# Nanobody side-chain swaps against a CPCC family cysteine-rich protein

A tyrosine in one of the target's helices was the landmark of this site, approached by both CDR1 and CDR3 of the starting binder. The target was a CPCC family cysteine-rich protein from Enterobacterales, and the binder was a 122-residue nanobody (VHH). All structures and effects described here were computed from predicted complexes, and none was measured.

Target sequence: MVIFFYIILKVILWVSNPKMVHQERCLNQLTRWTTGMINNLYPCPCCGKLVFESLGEHDICRNCNWEDDPFQYKNPDRKGGANRMSLNEAREAYQQDKAVI

Starting nanobody: QVQLVESGGGLVQPGGSLRLSCAASGFTSGSDESGWYRQAPGKQRELVARFYSGSFSFYADSVKGRFTISGDNAKNTVYLQMNSLKPEDTAVYYCNADQVYDDDGFEINYYWGQGTQVTVSS

The predicted pose of the binder on its target:
């Protein structure tokens, strides 16, 4: 029902007001997911590898072990989230071939 | 409408250099993260370099010391300087950038360009 509502609303707003940023943004995301299957993965915020099917879901990167904590993404210098390191500390540790914790 | 356009690709001999540009348009605010990826025929798209505005950049092991990523936030443009090019660097190069829409959480979208071909031919 939510997807059906968005599709109907997006069509109406697209015809009536193409400058509606939020509705256009939802359509753009759906288009990218459906037209670029190999490119629908998102970069890990720590290592940049294309590993996540969605962001901010606390999924753990299989390449570098970073847990995708939305608090630490928004606050890249903050320790004490799902990861002991801050995001910027983890980025630096990864670059130096050190463990990400 | 958000759009990323790569340019600067071409044919070059081994040991040569190229500079790629990625011009961004349609962004409502500046990008915080951007990068370059590449895809050779029959292979998965792979990381080349990432740039975090104001902080640092890092590179795939295969390009360290040869490639340099940089950005110009005033021009909404990201660059990749590629030196000492090798035949194994032959690929379509794609730029990637994020758009953050608000402060609530993950209203973040990543955008891709259509790519620019780099061919290193011996």
């Amino acid at each position: 029902m939510v997807i059906f509502f968005y599709i109907i609303l997006k069509v109406i707003l697209w015809v009536s007001n193409p400058k509606m940023v939020h509705q256009e943004r939802c359509l753009n995301q759906l288009t990218r997911w459906t037209t670029g299957m190999i490119n629908n993965l998102y970069p890990c915020p720590c290592c940049g590898k294309l590993v996540f099917e969605s962001l901010g879901e606390h999924d753990i990167c299989r390449n570098c072990n970073w847990e995708d904590d939305p608090f630490q993404y928004k606050n890249p210098d903050r320790k004490g989230g799902a990861n002991r390191m801050s995001l910027n500390e983890a980025r630096e540790a990864y670059q130096q071939d050190k463990a990400v914790i | 409408q958000v759009q990323l356009v790569e340019s600067g690709g071409g044919l070059v001999q081994p040991g040569g250099s190229l500079r790629l540009s990625c011009a961004a348009s349609g962004f409502t605010s500046g990008s915080d993260e951007s990068g370059w990826y590449r895809q050779a025929p029959g292979k998965q798209r792979e990381l080349v370099a990432r740039f975090y505005s104001g902080s640092f950049s890092f590179y795939a092991d295969s390009v360290k010391g040869r490639f340099t990523i940089s950005g110009d936030n005033a021009k909404n443009t990201v660059y990749l300087q590629m030196n000492s090019l090798k035949p194994e660097d032959t690929a379509v190069y794609y730029c990637n950038a994020d758009q953050v829409y608000d402060d609530d959480g993950f209203e973040i979208n990543y955008y891709w360009g259509q790519g620019t071909q780099v061919t290193v031919s011996s």

Residues are numbered sequentially along each chain, without an antibody numbering scheme. The landmark was target Tyr73, close to Pro70 and Lys74. The nanobody's CDR2 faced the target helix carrying Arg91, Tyr94 and Gln95, while its framework lay against the loop that includes the Cys44-Pro45-Cys46-Cys47 motif. A script chose each swap and applied it to the incumbent, the best design up to that point, which was initially the starting nanobody.

## Aspartate in place of Gly105

With aspartate in place of Gly105, predicted target engagement was comparable to the incumbent's. This CDR3 glycine had only grazed target Lys74, whereas the aspartate formed a salt bridge with target Arg25, as did binder Asp103. Binder Phe56 meanwhile lost touch with target Arg91. The new charge pairs brought no net benefit, and glycine stayed.

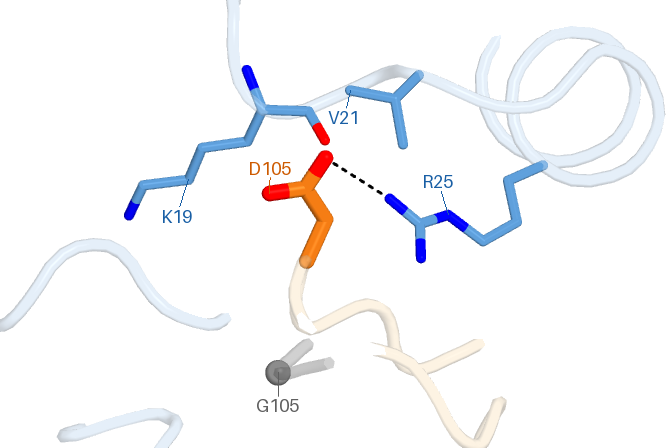
Aspartate in place of Gly105 near target Lys19, Val21 and Arg25, with the old binder laid onto the new pose; the old side chain is gray, the new one orange and the target's residues blue. Throughout, dashed lines are the polar contacts of just the one model drawn; the text goes by what most predictions agree on, which may be fewer bonds.

## Phenylalanine in place of Tyr110

For the mutant with phenylalanine in place of Tyr110, modelled affinity stayed level. The CDR3 ring still rested against target Tyr42, Pro43 and Leu55, but without a hydroxyl it could not hydrogen-bond to target Tyr73. That bond appeared dispensable. The swap was not kept.

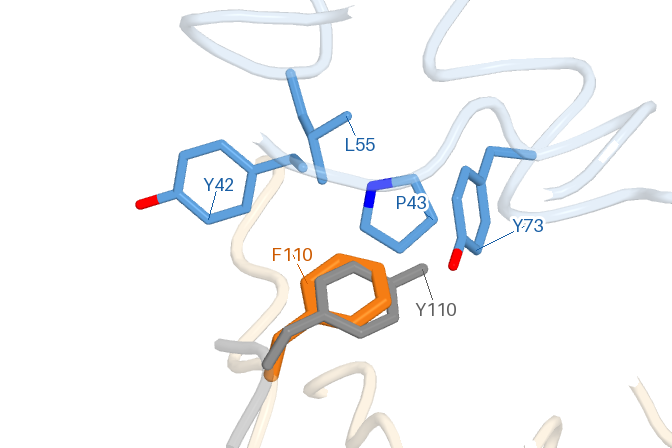
Phenylalanine in place of Tyr110, with target Tyr42, Pro43, Leu55 and Tyr73.

## Leucine in place of Phe106

Leucine in place of Phe106 was predicted to make no real difference to binding. The CDR3 phenylalanine had covered target Gly56, Pro70 and Tyr73, and the smaller leucine reached only Pro70. Elsewhere, binder Arg50 gained contact with target Pro43, and binder Asp103 lost its backbone hydrogen bond to target Lys74. A smaller nonpolar side chain seemed adequate, but phenylalanine remained.

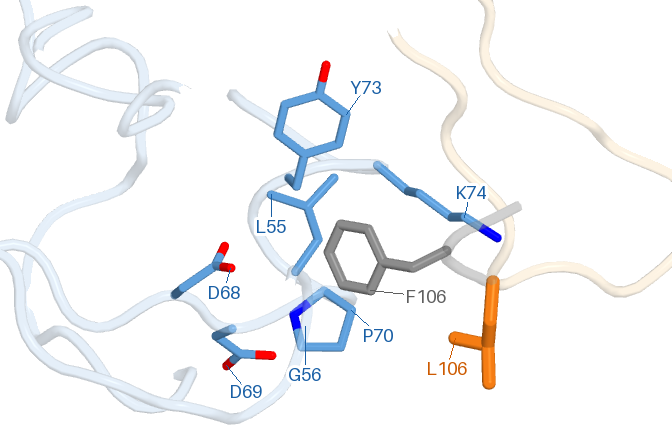
Leucine in place of Phe106, with target residues including Gly56, Pro70 and Tyr73.

## Glycine in place of Ser55

In predicted binding, glycine in place of Ser55 left the nanobody on par with the incumbent. Neither residue made a consistent contact with the target from this CDR2 position, which may be why the side chain was expendable. The binder did settle differently, and its Glu33 no longer leaned on target Tyr73. Serine was retained.

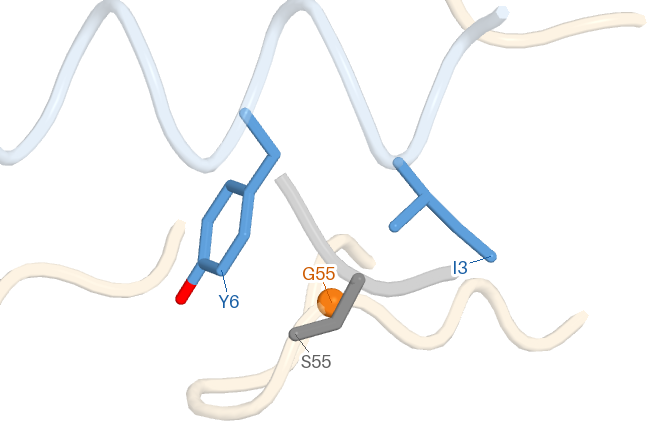
Glycine in place of Ser55, with target Ile3 and Tyr6 and the old binder laid onto the new pose.

## Methionine in place of Phe106

The binder bearing methionine in place of Phe106 performed like the incumbent in the prediction. As leucine had, the flexible methionine kept the contact with target Pro70 and gave up Gly56 and Tyr73. This again suggested that nonpolar contact with the proline was enough in the starting design. The incumbent stood.

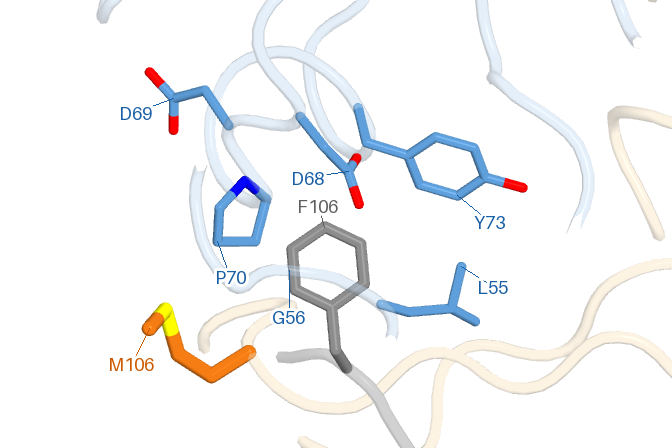
Methionine in place of Phe106, with target residues including Gly56, Pro70 and Tyr73.

## Valine in place of Phe56

Computed affinity after putting valine in place of Phe56 was essentially unchanged. The CDR2 ring had lain against target Arg91, while the short valine merely brushed target Glu92 and Gln95. CDR3 picked up contacts with target Arg25, Asn28 and Lys74, which may have offset the loss, though binder Tyr110 left target Tyr42. The mutant was set aside.

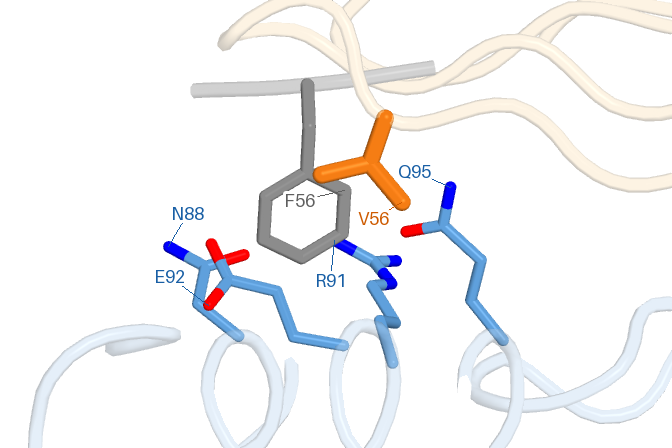
Valine in place of Phe56, with target Asn88, Arg91, Glu92 and Gln95.

## Leucine in place of Phe56

Leucine in place of Phe56 gave predicted engagement comparable to the incumbent's. It traded the ring's contact with target Arg91 for contacts with Asn88 and Glu92 on the same helix. Binder Glu33 lost its packing against target Tyr73, and binder Asp103 its backbone bond to target Lys74. Position 56 apparently accepted nonpolar side chains of several shapes, and phenylalanine stayed.

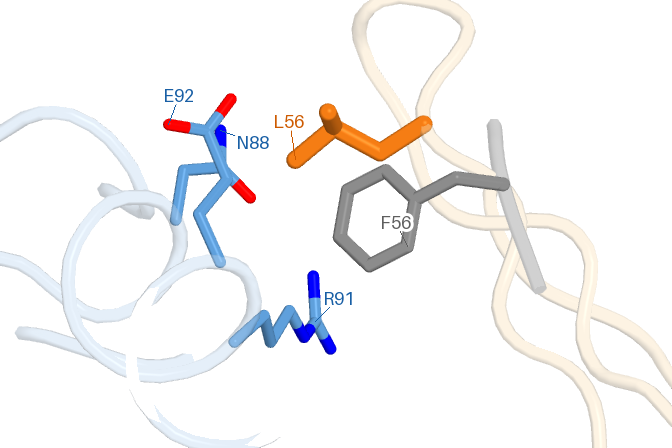
Leucine in place of Phe56, with target Asn88, Arg91 and Glu92.

## Glutamate in place of Gly105

For the mutant with glutamate in place of Gly105, expected affinity held level. Where glycine had just skimmed target Lys74, the glutamate hydrogen-bonded to it through the backbone and also bonded to target His22. Polar groups must shed water to form such bonds, which may explain why neither acidic residue paid off here. The swap was dropped.

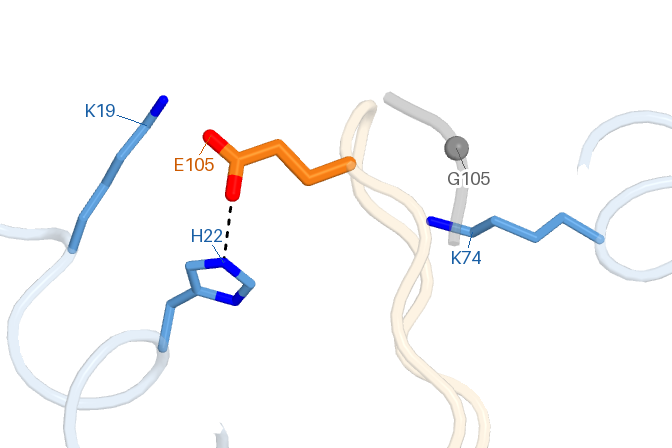
Glutamate in place of Gly105, with target Lys19, His22 and Lys74.

## Serine in place of Tyr101

Serine in place of Tyr101 probably made no difference to binding, according to the model. The CDR3 tyrosine had no lasting target contact, while the serine formed a backbone hydrogen bond to target Lys74, as did binder Gly105. Binder Glu33 also gained a bond to target Tyr73, and binder Phe58 reached target Arg91. The contacts did not explain why these additions yielded nothing. Tyrosine remained.

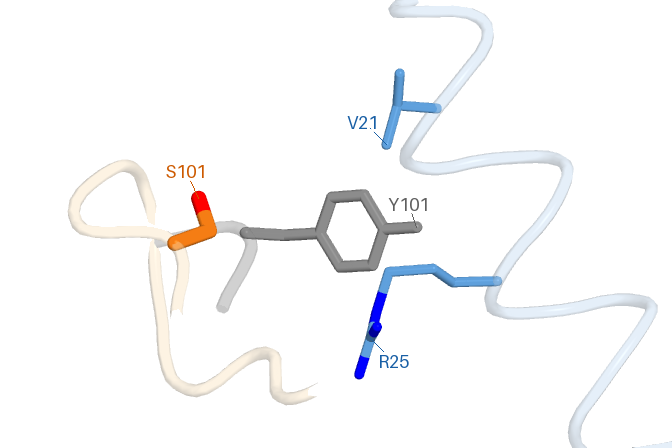
Serine in place of Tyr101, with target Val21 and Arg25.

## Tyrosine in place of Phe58

In modelled binding, tyrosine in place of Phe58 put the mutant on a par with the incumbent. The CDR2 ring stayed against target Tyr94 and Gln95 and added a hydrogen bond to Tyr94, while binder Asp103 lost its backbone bond to target Lys74. The ring contacts shared by both residues seemed to be what counted. The swap was not adopted.

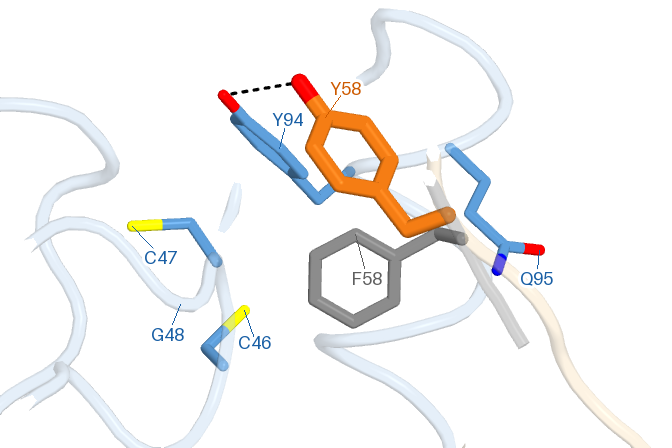
Tyrosine in place of Phe58, with target residues including Cys47, Tyr94 and Gln95.

## Leucine in place of Asp98

The binder bearing leucine in place of Asp98 outperformed the incumbent in the prediction. The CDR3 aspartate had hydrogen-bonded to target Tyr73, whereas leucine lay against target Pro43, and the nanobody repositioned. Binder Glu33 now bonded to Tyr73, binder Arg50 met Pro43, and binder Asp102 met target Lys74. Contacts from binder Phe56 to target Arg91, binder Asp103 to target Lys74 and binder Tyr110 to target Leu55 were lost.

A carboxylate is costly to bury, so leucine plausibly suited the nonpolar surface near Pro43 better, although the rearrangement may also have contributed. This mutant became the incumbent, and Leu98 was carried forward.

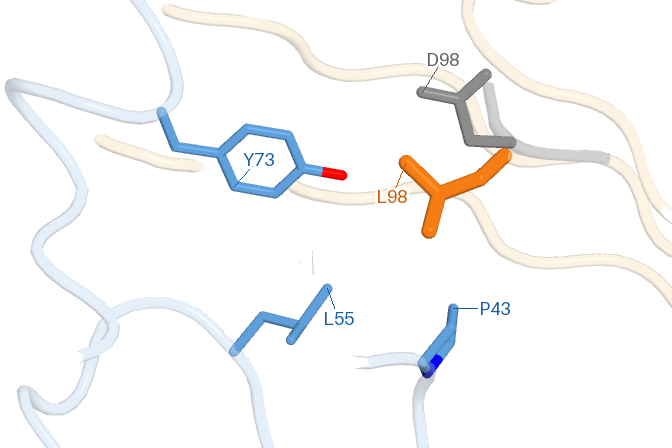
Leucine in place of Asp98, with target Pro43, Leu55 and Tyr73.

## Glutamine in place of Asp102

Predicted affinity after putting glutamine in place of Asp102 was about the same as the new incumbent's. The CDR3 aspartate had touched target Lys74, and the neutral glutamine found no regular partner. As the binder moved, its Asp103 regained a backbone bond to Lys74, perhaps compensating, while its Arg45 and Leu98 left target Asn39 and Pro43, respectively. Aspartate stayed.

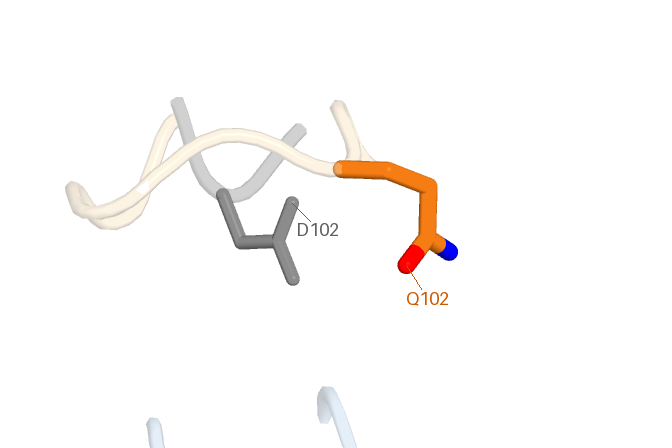
Glutamine in place of Asp102, with the old binder laid onto the new pose and no target residue close enough to be drawn.

## Arginine in place of Phe106

With arginine in place of Phe106, predicted engagement was reduced relative to the incumbent. The ring had by now spanned target Leu55, Gly56, Pro70, Tyr73 and Lys74, but arginine only grazed Gly56 and Pro70. The binder shifted, losing the contacts of its Arg45 with target Asn39 and its Asp102 with target Lys74. Since leucine and methionine had been tolerated, albeit in the starting design, the likely problem was a positive charge on a largely nonpolar patch beside a lysine. The swap was rejected.

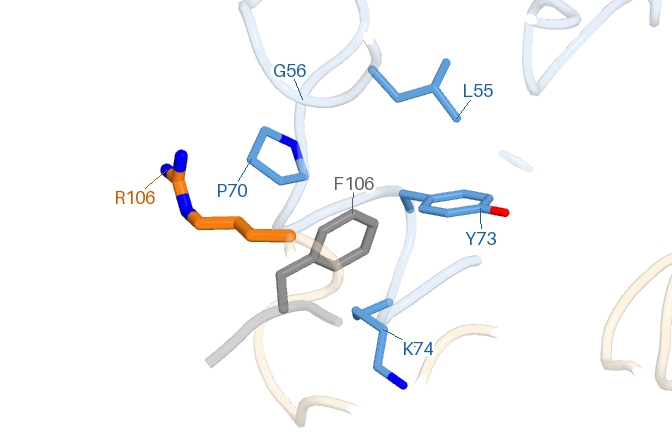
Arginine in place of Phe106, with target Leu55, Gly56, Pro70, Tyr73 and Lys74.

## Methionine in place of Arg50

For the mutant with methionine in place of Arg50, computed affinity fell. The CDR2 arginine had rested against target Pro43, and methionine kept no dependable target contact. The binder sat differently, with its Leu98 also off Pro43 and its Arg45 off target Asn39. A long nonpolar chain apparently could not stand in for arginine, which was retained.

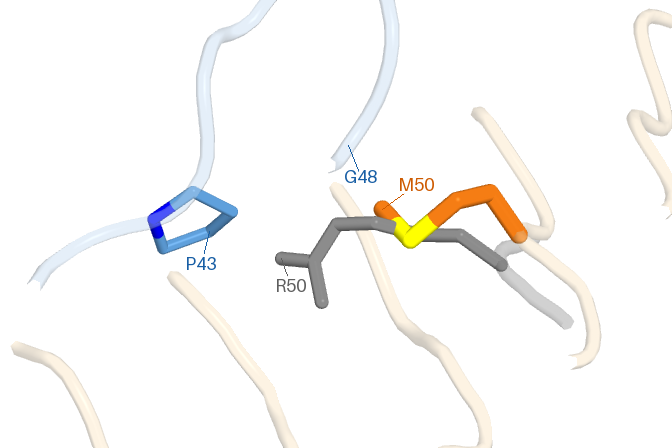
Methionine in place of Arg50, with target Pro43 and Gly48.

## Tyrosine in place of Glu33

Tyrosine in place of Glu33 was predicted to impair binding severely. The CDR1 glutamate had linked two target helices, lying against and hydrogen-bonding to Tyr73 while forming a salt bridge with Arg91. The mutant could not be placed reliably on the target, so its contacts were unknown. Loss of the charge, the bulk of the ring or both may have been responsible. Glutamate stayed.

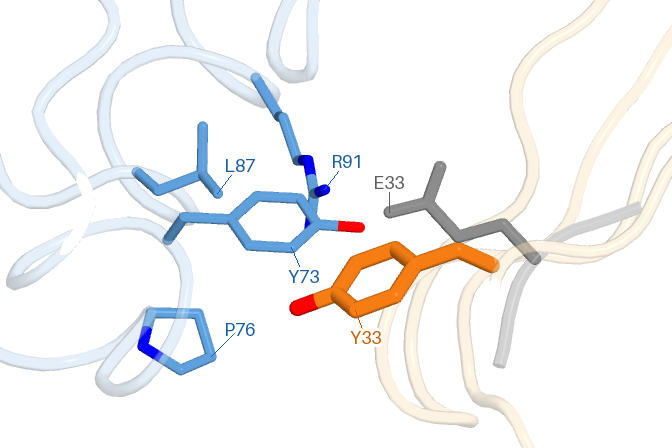
Tyrosine in place of Glu33, with target Tyr73, Pro76, Leu87 and Arg91.

## Leucine in place of Tyr52

In expected binding, leucine in place of Tyr52 left the nanobody on par with the incumbent. Both side chains lay against target Arg91 from CDR2, so an aliphatic residue could apparently supply that contact. The binder moved, separating its Arg45 from target Asn39 and its Phe56 from target Asn88. The swap was not kept.

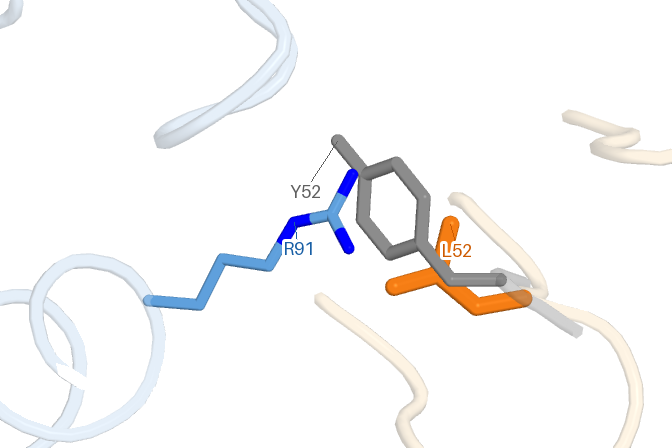
Leucine in place of Tyr52, with target Arg91 and the old binder laid onto the new pose.

## Lysine in place of Arg50

The binder bearing lysine in place of Arg50 underperformed the incumbent in the prediction. Lysine kept the charge but made only glancing contact with target Pro43. In the altered pose, binder Phe56 moved from target Asn88 to Arg91, binder Phe58 left target Cys47, and binder Arg45 left target Asn39. Together with the methionine result, this suggested that arginine's reach and flat guanidinium group mattered beyond its charge. Arginine remained.

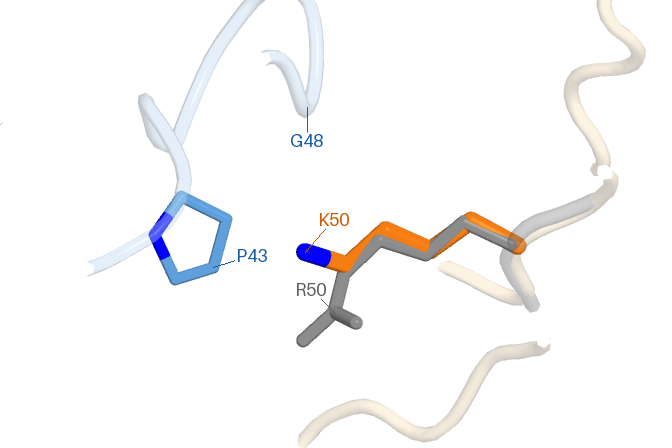
Lysine in place of Arg50, with target Pro43 and Gly48 and the old binder laid onto the new pose.

## Phenylalanine in place of Tyr52

Modelled affinity after putting phenylalanine in place of Tyr52 was greatly improved. In the incumbent, the tyrosine had contacted only target Arg91. Phenylalanine kept that contact and also nestled against Pro45 and Cys47 of the target's CPCC motif. With the accompanying change of pose, binder Phe56 returned to Arg91 and binder Arg45 left target Asn39.

Removing the hydroxyl probably let the ring settle against the nonpolar motif. Leucine also lacked a hydroxyl but had neither made those contacts nor helped, so the ring's size and shape seemed necessary too. This mutant, carrying Phe52 and Leu98, became the incumbent.

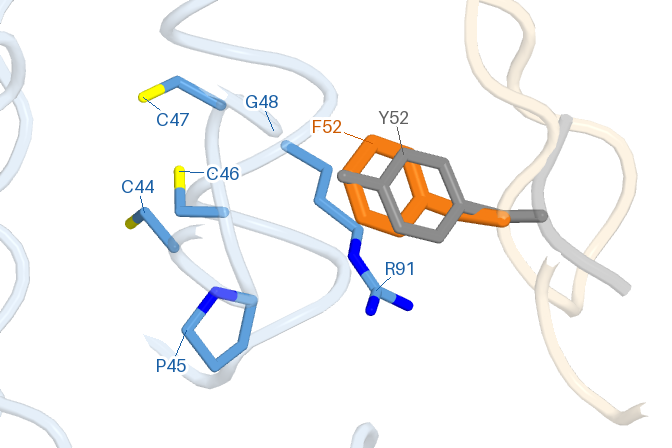
Phenylalanine in place of Tyr52, with the target's Cys44 to Gly48 loop and Arg91, and the old binder laid onto the new pose.

## Arginine in place of Phe56

With arginine in place of Phe56, predicted engagement was sharply reduced relative to the incumbent. The ring had covered target Asn88, Arg91 and Glu92, and arginine replaced all of this with a salt bridge to Glu92. Valine and leucine had been tolerated in the starting design, so losing the ring was probably not the whole cause. A positive charge near target Arg91 may have cost more than the salt bridge returned. The swap was rejected.

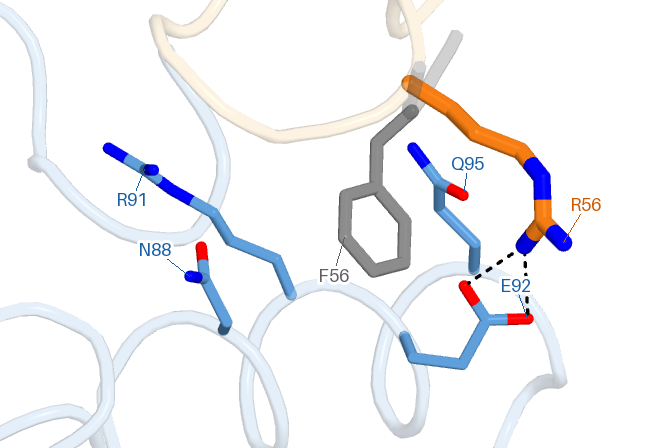
Arginine in place of Phe56, with target Asn88, Arg91, Glu92 and Gln95.

## The design with leucine in place of Asp98 and phenylalanine in place of Tyr52

The best design overall carried these two swaps and was predicted to bind far better than the starting nanobody, with moderate confidence in the modelled interface. Its Leu98 no longer showed a steady contact with target Pro43, so that swap's benefit may have come mainly from removing the aspartate.

Final nanobody: QVQLVESGGGLVQPGGSLRLSCAASGFTSGSDESGWYRQAPGKQRELVARFFSGSFSFYADSVKGRFTISGDNAKNTVYLQMNSLKPEDTAVYYCNALQVYDDDGFEINYYWGQGTQVTVSS

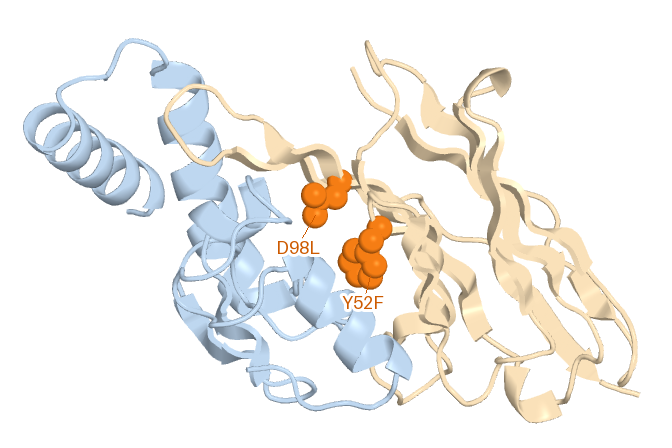
The whole final complex, with the target pale blue, the binder pale orange and the side chains that differ from the start as orange spheres.

## What the predictions favored on this target

The predictions favored an acidic side chain at binder position 33, where glutamate joined target Tyr73 to Arg91, and arginine at 50, against target Pro43. They favored phenylalanine at 52, against target Pro45, Cys47 and Arg91, and leucine over aspartate at 98. Nonpolar side chains suited position 56 on the Arg91 helix and position 106 over target Pro70, and either aromatic residue tested served at 58 and 110. Framework Tyr37, Arg45, Leu47 and Trp112 met target Gly48 and Leu50 but were never varied.

The swaps to avoid, on these predictions, were arginine at 56 or 106, tyrosine at 33, and lysine or methionine at 50. Extra polar contacts from binder positions 58, 101 and 105 brought no computed gain. The predicted improvements came from removing a polar group near the target's Pro43 to Cys47 stretch while keeping a nonpolar side chain of suitable shape.